Q: The target is a LexA family transcriptional regulator from Dethiosulfovibrionaceae.

Target sequence: MLLDTLGKKIKYAREKARLTQEELGKAFGKSKWTVIRIEQDKADPSYAELEKIAHATGVTAIDLLDPHWPEETKNAPSPQGERVQRRIDTNLIEIPVISREWTACCGGGVTALDLTSEDGRVVSIPRASLRAYDDLRPPFAIYCEGDCLESDGIFEGDVVVVNPAEEPLNGATALVSIAGSLSLKHVFTLRNGDVILKSDQGERRLSREQQDNDEFMVCGAMVCSIRRPRVWTL

Starting binder: MSIDLEKVKGPEIFEKGGRLKVLFALLGDPEDPDNRYEIIMPLSKEQMEEVIKTLLSISPDAVINEYKDSYLNR

The two are predicted to dock like this:
């Protein structure tokens, strides 16, 4: 029995956590019927819903999106096996790169995920580049698509490492979700609770009411961006 | 995306304005952007020292370059 869909992974996580479908639904404000539809792959959760599901079941949203989870095998070939595992002990941390479909799954409210297409790649970064760490909200990496921050040196196709455990400060770059769409923005939180989002496309101010209406969420602060050499495009 | 240290030179490390830029060049011309990884990390002052120390520990050939600038930070 393969867990090759998001719904199957959510069901597995719920059963391991010993939750009923009704109990899981309460964790993200939905009925048992909605959980059944999600587990049958007849509805997709938003990113915010996926994060609440992950929290309630004691896993991470990244686990649920990882095509190799819950398999214990590492996602990379290990020509030297033991050497790859030792990188965790050398002040480096391995950060999973999640699929391109994940960026699409946050657009338009409802998303379709193809978890079988993931290659399970990782990037290694210095542990000290993280300001905080939370096992339940670990850092992850995405490919930047669409509205990137070219003025900051972040281009389409670059890899961006994001840490949900870090709150962006004073105009720091963060991955945000607005109306189900993900983007990178400079984020400013004002004293009255309004948020200003800045990018190459301009700036936008969101009142607290607009934040609620658009389901605004800071997914995580940006830790780094990685531009790859073009010689690999052959 | 793992960088294979046996296939690359570096890193060259530049610091400017609260950002650390790290370049890993494939064998060849490191000035050619098509021939390198480029990593940009917005770090606090406290983080910079530890990140640089980590990079030097994994690649003792690293070159720290304080002379190159980022002309615009925003």
């Amino acid at each position: 029995m393969l867990l090759d869909t998001l719904g199957k992974k959510i069901k597995y996580a719920r059963e391991k956590a010993r939750l009923t479908q009704e109990e899981l639904g309460k964790a993200f404000g939905k009925s048992k019927w909605t959980v059944i539809r999600i587990e049958q792959d007849k509805a997709d959760p938003s990113y915010a819903e996926l994060e609440k599901i992950a929290h309630a079941t004691g896993v991470t949203a990244i686990d649920l999106l990882d095509p190799h989870w819950p398999e214990e095998t590492k996602n990379a070939p290990s020509p030297q096996g033991e050497r790859v595992q030792r990188r965790i002990d050398t002040n480096l941390i391995e950060i999973p790169v999640i699929s391109r479909e994940w960026t699409a799954c946050c657009g338009g409210g409802v998303t379709a995920l193809d978890l079988t297409s993931e290659d399970g790649r990782v990037v290694s970064i210095p542990r000290a580049s993280l300001r905080a760490y939370d096992d339940l909200r670990p850092p992850f990496a995405i490919y930047c698509e669409g509205d990137c921050l070219e003025s900051d040196g972040i281009f389409e196709g670059d890899v961006v490492v994001v840490n949900p455990a870090e709150e962006p400060l004073n105009g720091a770059t963060a991955l945000v979700s607005i109306a189900g769409s993900l983007s990178l923005k400079h984020v400013f939180t004002l004293r009255n609770g309004d948020v200003i989002l800045k990018s190459d496309q301009g700036e936008r101010r969101l009142s607290r009411e607009q934040q609620d209406n658009d389901e605004f969420m800071v997914c995580g602060a940006m830790v780094c961006s990685i531009r790859r050499p073009r010689v690999w495009t052959l | 995306m793992s960088i294979d240290l046996e296939k690359v030179k570096g890193p060259e490390i530049f610091e400017k304005g609260g950002r650390l830029k790290v370049l890993f060049a494939l064998l060849g011309d490191p000035e050619d952007p098509d021939n390198r990884y480029e990593i940009i990390m917005p770090l606090s002052k406290e983080q910079m020292e530890e990140v640089i120390k980590t990079l030097l520990s994994i690649s003792p050939d690293a070159v720290i370059n304080e002379y190159k600038d980022s002309y615009l930070n925003r």

A: Nothing here is measured; all structures and effects on binding are computed predictions.

Q: Would swapping the starting binder for its S2D+N65V variant improve predicted binding?

A: Yes, so it becomes the template. Neither position holds a steady target contact before or after, so the cause is unclear. The binder repositions, bringing its L20 against target L169 and its M41 against target P126 and S129.

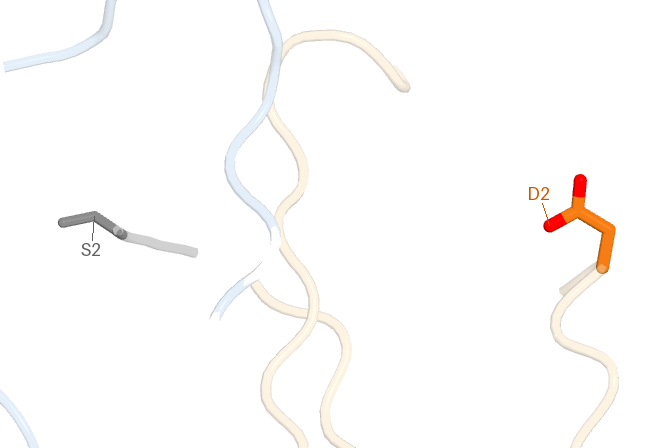
Binder mutation S2D on the new pose, old side chain gray and new orange, with no target residue (blue in these close-ups) near enough to draw. Each close-up shows one of several predicted models, with close polar atoms joined by dashes; a bond that most other predictions lack is treated as absent in the text.

Q: Is K9L+N35D+I40T predicted to bind worse than the template?

A: Yes, it is worse. Binder T40 keeps the backbone hydrogen bond to target S225 but loses isoleucine's contact with target G153. L9 no longer grazes the target, D35 brushes target P229, and binder D69 approaches target D152, possibly causing repulsion.

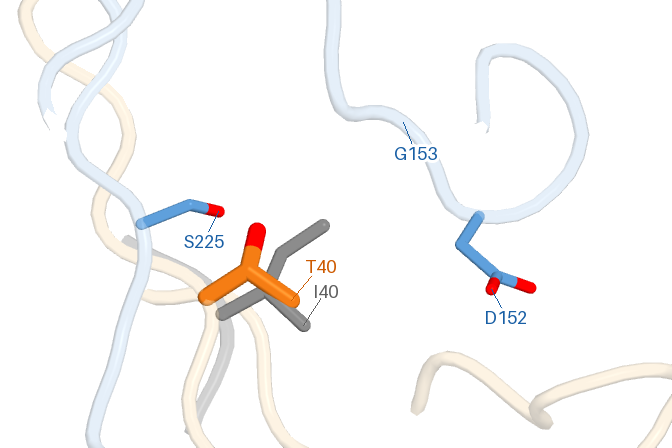
I40T beside target D152, G153 and S225.

Q: What happens to binding with D4L+I39M?

A: It probably deteriorates. Methionine rests against target C224 and I226 just as isoleucine does, and binder L4 only skims target L234. The binder shifts, losing its L20 contact and M41's contact with target S129, but neither mutation is clearly responsible.

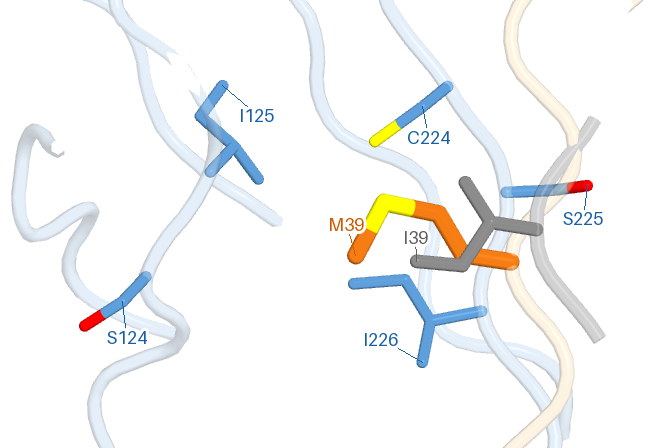
I39M near target I125, C224 and I226.

Q: Does I13P+F14L+E38Q+Q47Y bind more tightly or more loosely than the template?

A: More loosely, in the prediction. Tyrosine at binder position 47 forfeits glutamine's hydrogen bonds to the backbone of target A128 and S129. P13 loses isoleucine's contact with target L169, and L14 loses phenylalanine's faint contacts. Binder Q38 adds a hydrogen bond to the target's own Y47, apparently too little compensation.

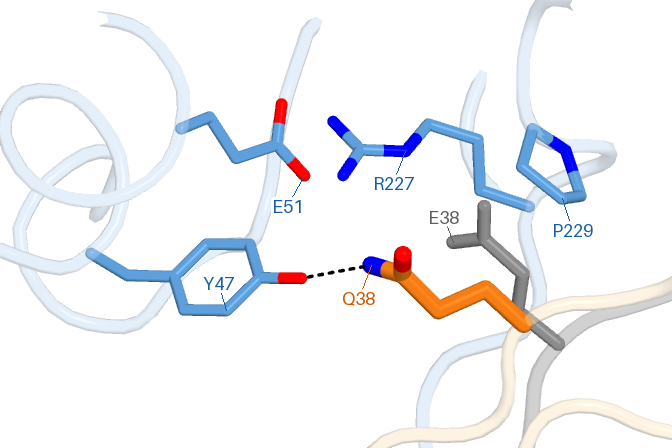
E38Q on the new pose, with target Y47, R227 and P229.

Q: Would D4L+N35S+I39M hurt how the binder sticks?

A: No, it should help, and this becomes the template. Only N35S separates it from the unsuccessful D4L+I39M design, so serine makes the difference in this background. Its light touch on target P229 hardly explains that. M39 still meets target C224 and I226, while binder R19 gains a salt bridge to target D152.

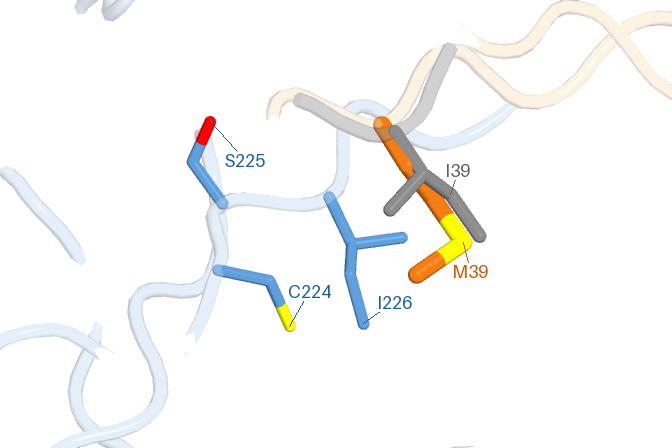
I39M alongside target C224, S225 and I226.

Q: Good or bad for binding: E38W+I40L+L43S+L55M?

A: Predicted to be very bad, with no reliable placement on the target. In the template, binder E38 forms a salt bridge with target R227, I40 pairs with the backbone of target S225, and L43 and L55 lie against target S129 and P126. Tryptophan cannot form that bridge and serine offers less nonpolar surface, but the blame cannot be apportioned.

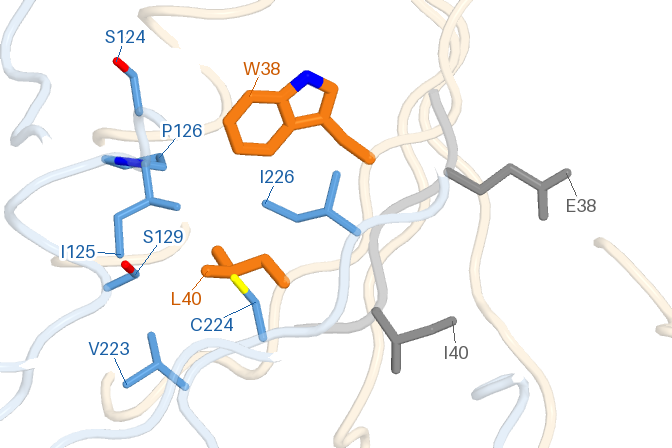
E38W and I40L overlaid on the earlier pose, with target I125, C224 and I226.

Q: Would replacing the template with R36E+Y37F+L72R be an improvement?

A: No, it is predicted to be a lateral change, so the template stays. Binder F37 keeps tyrosine's contact with target R228 and trades target P229 for I226, while E36 settles against that proline. Position 72 stays unengaged. New hydrogen bonds to target V122 may offset the loss of binder R19's salt bridge.

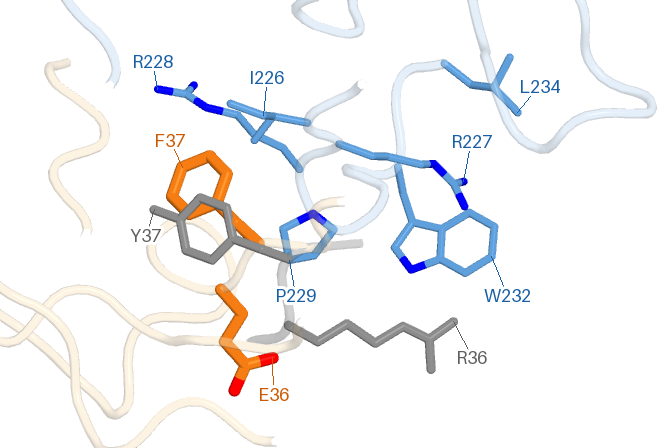
Y37F and R36E near target I226, R228 and P229.

Q: Is I58F+L72A a worse binder than the template?

A: Yes, it is expected to be. Binder position 58 touches target L92 as either residue, and 72 has no steady contact either way. The aromatic ring may fit less comfortably, though the contacts don't show why.

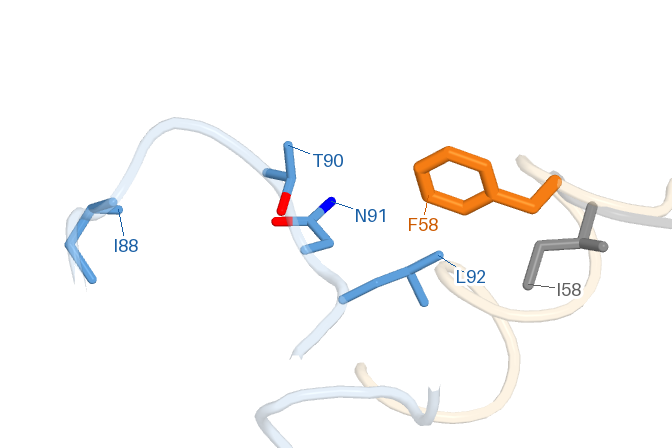
I58F beside target I88, N91 and L92.

Q: How does binding respond to I40T+T54I?

A: It probably weakens. Binder T40 retains the backbone bond to target S225, and I54 meets target N91 and P126 as threonine does, so its extra hydrophobicity finds no new partner. Binder P42 loses touch with target M222, as does R19 with target D152 apart from its salt bridge.

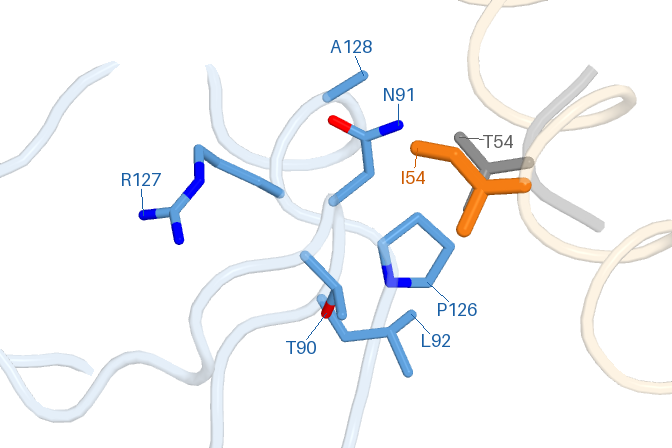
T54I near target N91, L92 and P126.

Q: Is binding tighter or looser with S35W+I40K+P42D?

A: The modelled binding is looser. Binder W35 reaches target R228, and K40 adds a hydrogen bond to the backbone of target G153. However, D42 exchanges proline's nonpolar contact with target M222 for a backbone hydrogen bond to target R131. Binder R19's salt bridge and M41's contact with target P126 also disappear, perhaps outweighing the gains.

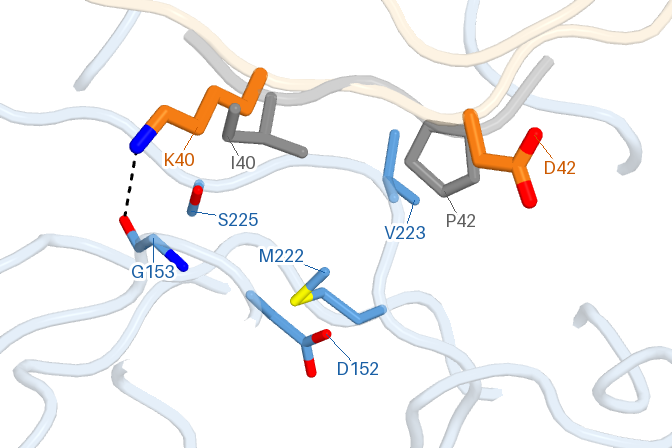
I40K and P42D with target G153, M222 and S225.

Q: Would M39K+V51L hurt?

A: Yes, it is predicted to hurt badly, leaving no trustworthy bound arrangement. Lysine puts a charge where binder M39 lies on nonpolar target C224 and I226. Leucine adds bulk where binder V51 nestles against target P126, A128 and S129. Either could be responsible.

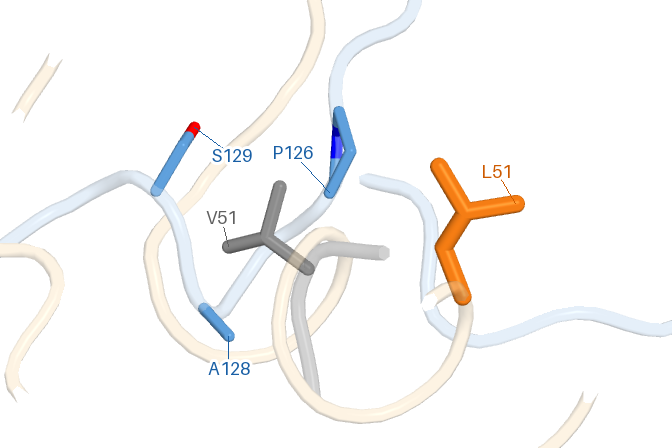
V51L overlaid on the earlier pose, with target P126, A128 and S129.

Q: Is M41V+L43D good or bad for binding?

A: Very bad, by prediction, and the binder's position becomes uncertain. Valine may be too short to span target P126 and C224 as binder M41 does, while aspartate replaces L43's nonpolar contact with target S129 with a charged group.

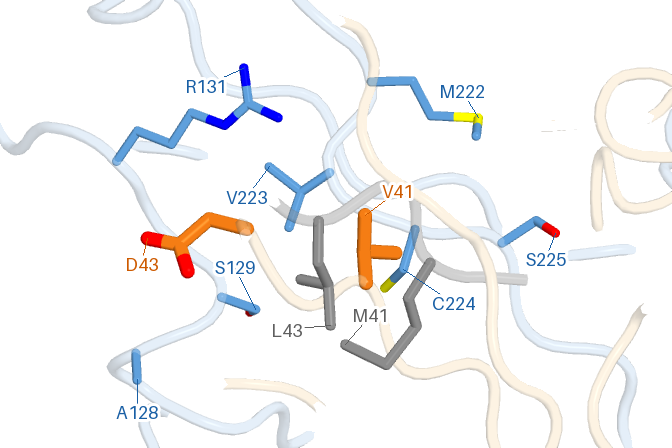
L43D and M41V overlaid on the earlier pose, with target S129, R131 and C224.

Q: Would switching to Y37F+L43F+Q47R improve on the template?

A: No, it is a large predicted setback, without a dependable docking position. Y37F appears in an earlier neutral design, so suspicion falls on the others. Phenylalanine may crowd target S129. Arginine replaces binder Q47, which hydrogen-bonds to target A128, S129 and R131, and its charge could repel that last residue.

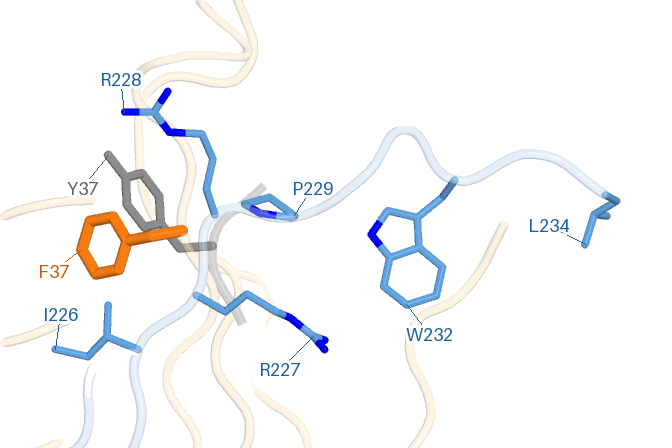
Y37F near target I226, R228 and P229.

Q: Does E38Q+I40M+Y67L+L72R bind worse than the template?

A: No, it is predicted to be better, and becomes the template. Binder Q38 gives up the salt bridge to target R227 but lies against that residue and keeps their backbone pairing. M40 keeps its backbone bond to target S225. L67 drops tyrosine's contacts with target D152 and G153, and R72 has no steady partner. The contacts don't account for the gain.

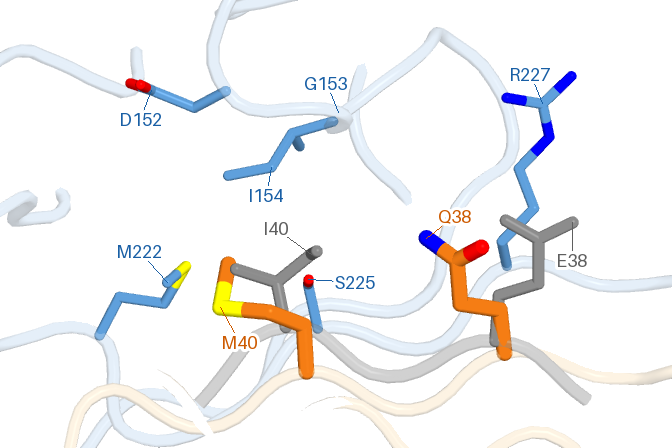
I40M and E38Q with target G153, S225 and R227.

Q: What happens when the binder carries Q38E+M40I+L67Y?

A: Binding probably deteriorates sharply. These reversions leave only L72R from the last improvement, so that mutation does not explain it alone. The binder moves, yet positions 38 and 40 keep the same contacts and Y67 finds no steady partner, leaving the drop unexplained.

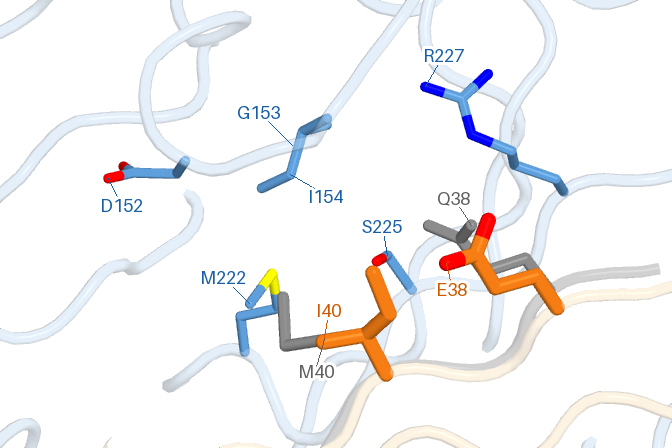
M40I and Q38E near target G153, S225 and R227.

Q: Does Q38E+M40I bind more tightly or more loosely than the template?

A: More loosely, as modelled. Binder E38 keeps only its backbone bond to target R227, while I40 gains contact with target G153. The result supports Q38 and M40 as a pair. The drop is milder than with L67Y included, suggesting that leucine at 67 also helps.

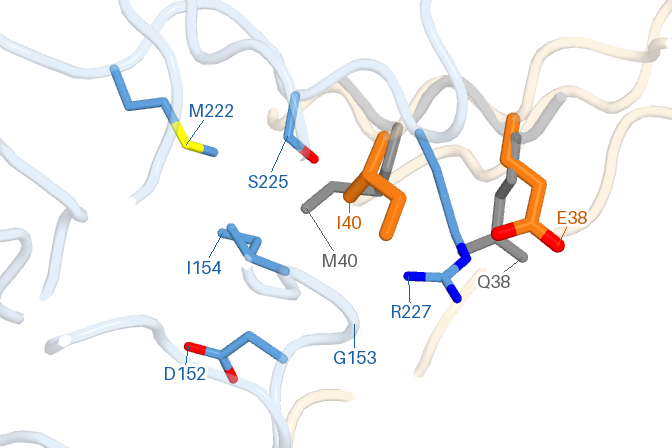
M40I and Q38E with target D152, S225 and R227.

Q: Which design is best overall?

A: The current template, predicted to bind far better than the start, with a confidently modelled interface. It carries S2D+D4L+N35S+E38Q+I39M+I40M+N65V+Y67L+L72R.

Final binder: MDILLEKVKGPEIFEKGGRLKVLFALLGDPEDPDSRYQMMMPLSKEQMEEVIKTLLSISPDAVIVELKDSYRNR

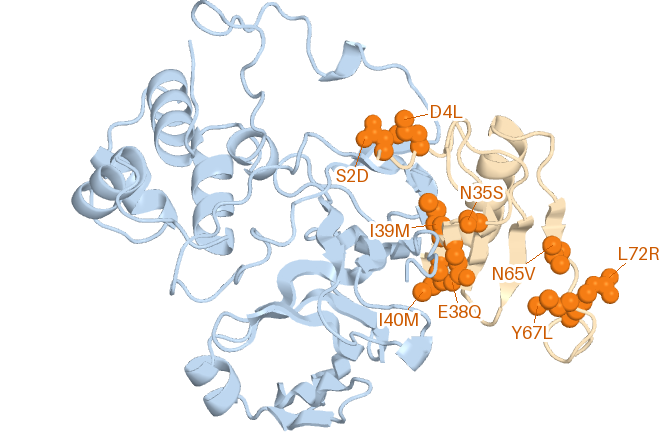
The final complex, target pale blue and binder pale orange, with side chains changed from the start as orange spheres.

Q: What does this target want from a binder?

A: The predictions favor a binder strand whose positions 38 and 40 pair with the backbone of target R227 and S225, preferably as glutamine and methionine. Around them, they favor an aromatic ring at 37 against target R228, nonpolar M39 and M41 over target C224, P42 against target M222, and L43 against target S129.

On the binder's helix, they favor Q47 for hydrogen bonds to the backbone of target A128 and S129, compact V51 and T54 over target P126, and I58 against target L92. Binder S35 and L67 also seem helpful, for unclear reasons.

They disfavor designs with a charge at binder positions 39, 42 or 43, threonine or lysine at 40, a shorter side chain at 41, extra bulk at 51 or 58, or replacements for L43 or Q47. These mutations all come in combinations, so each individual warning remains an inference.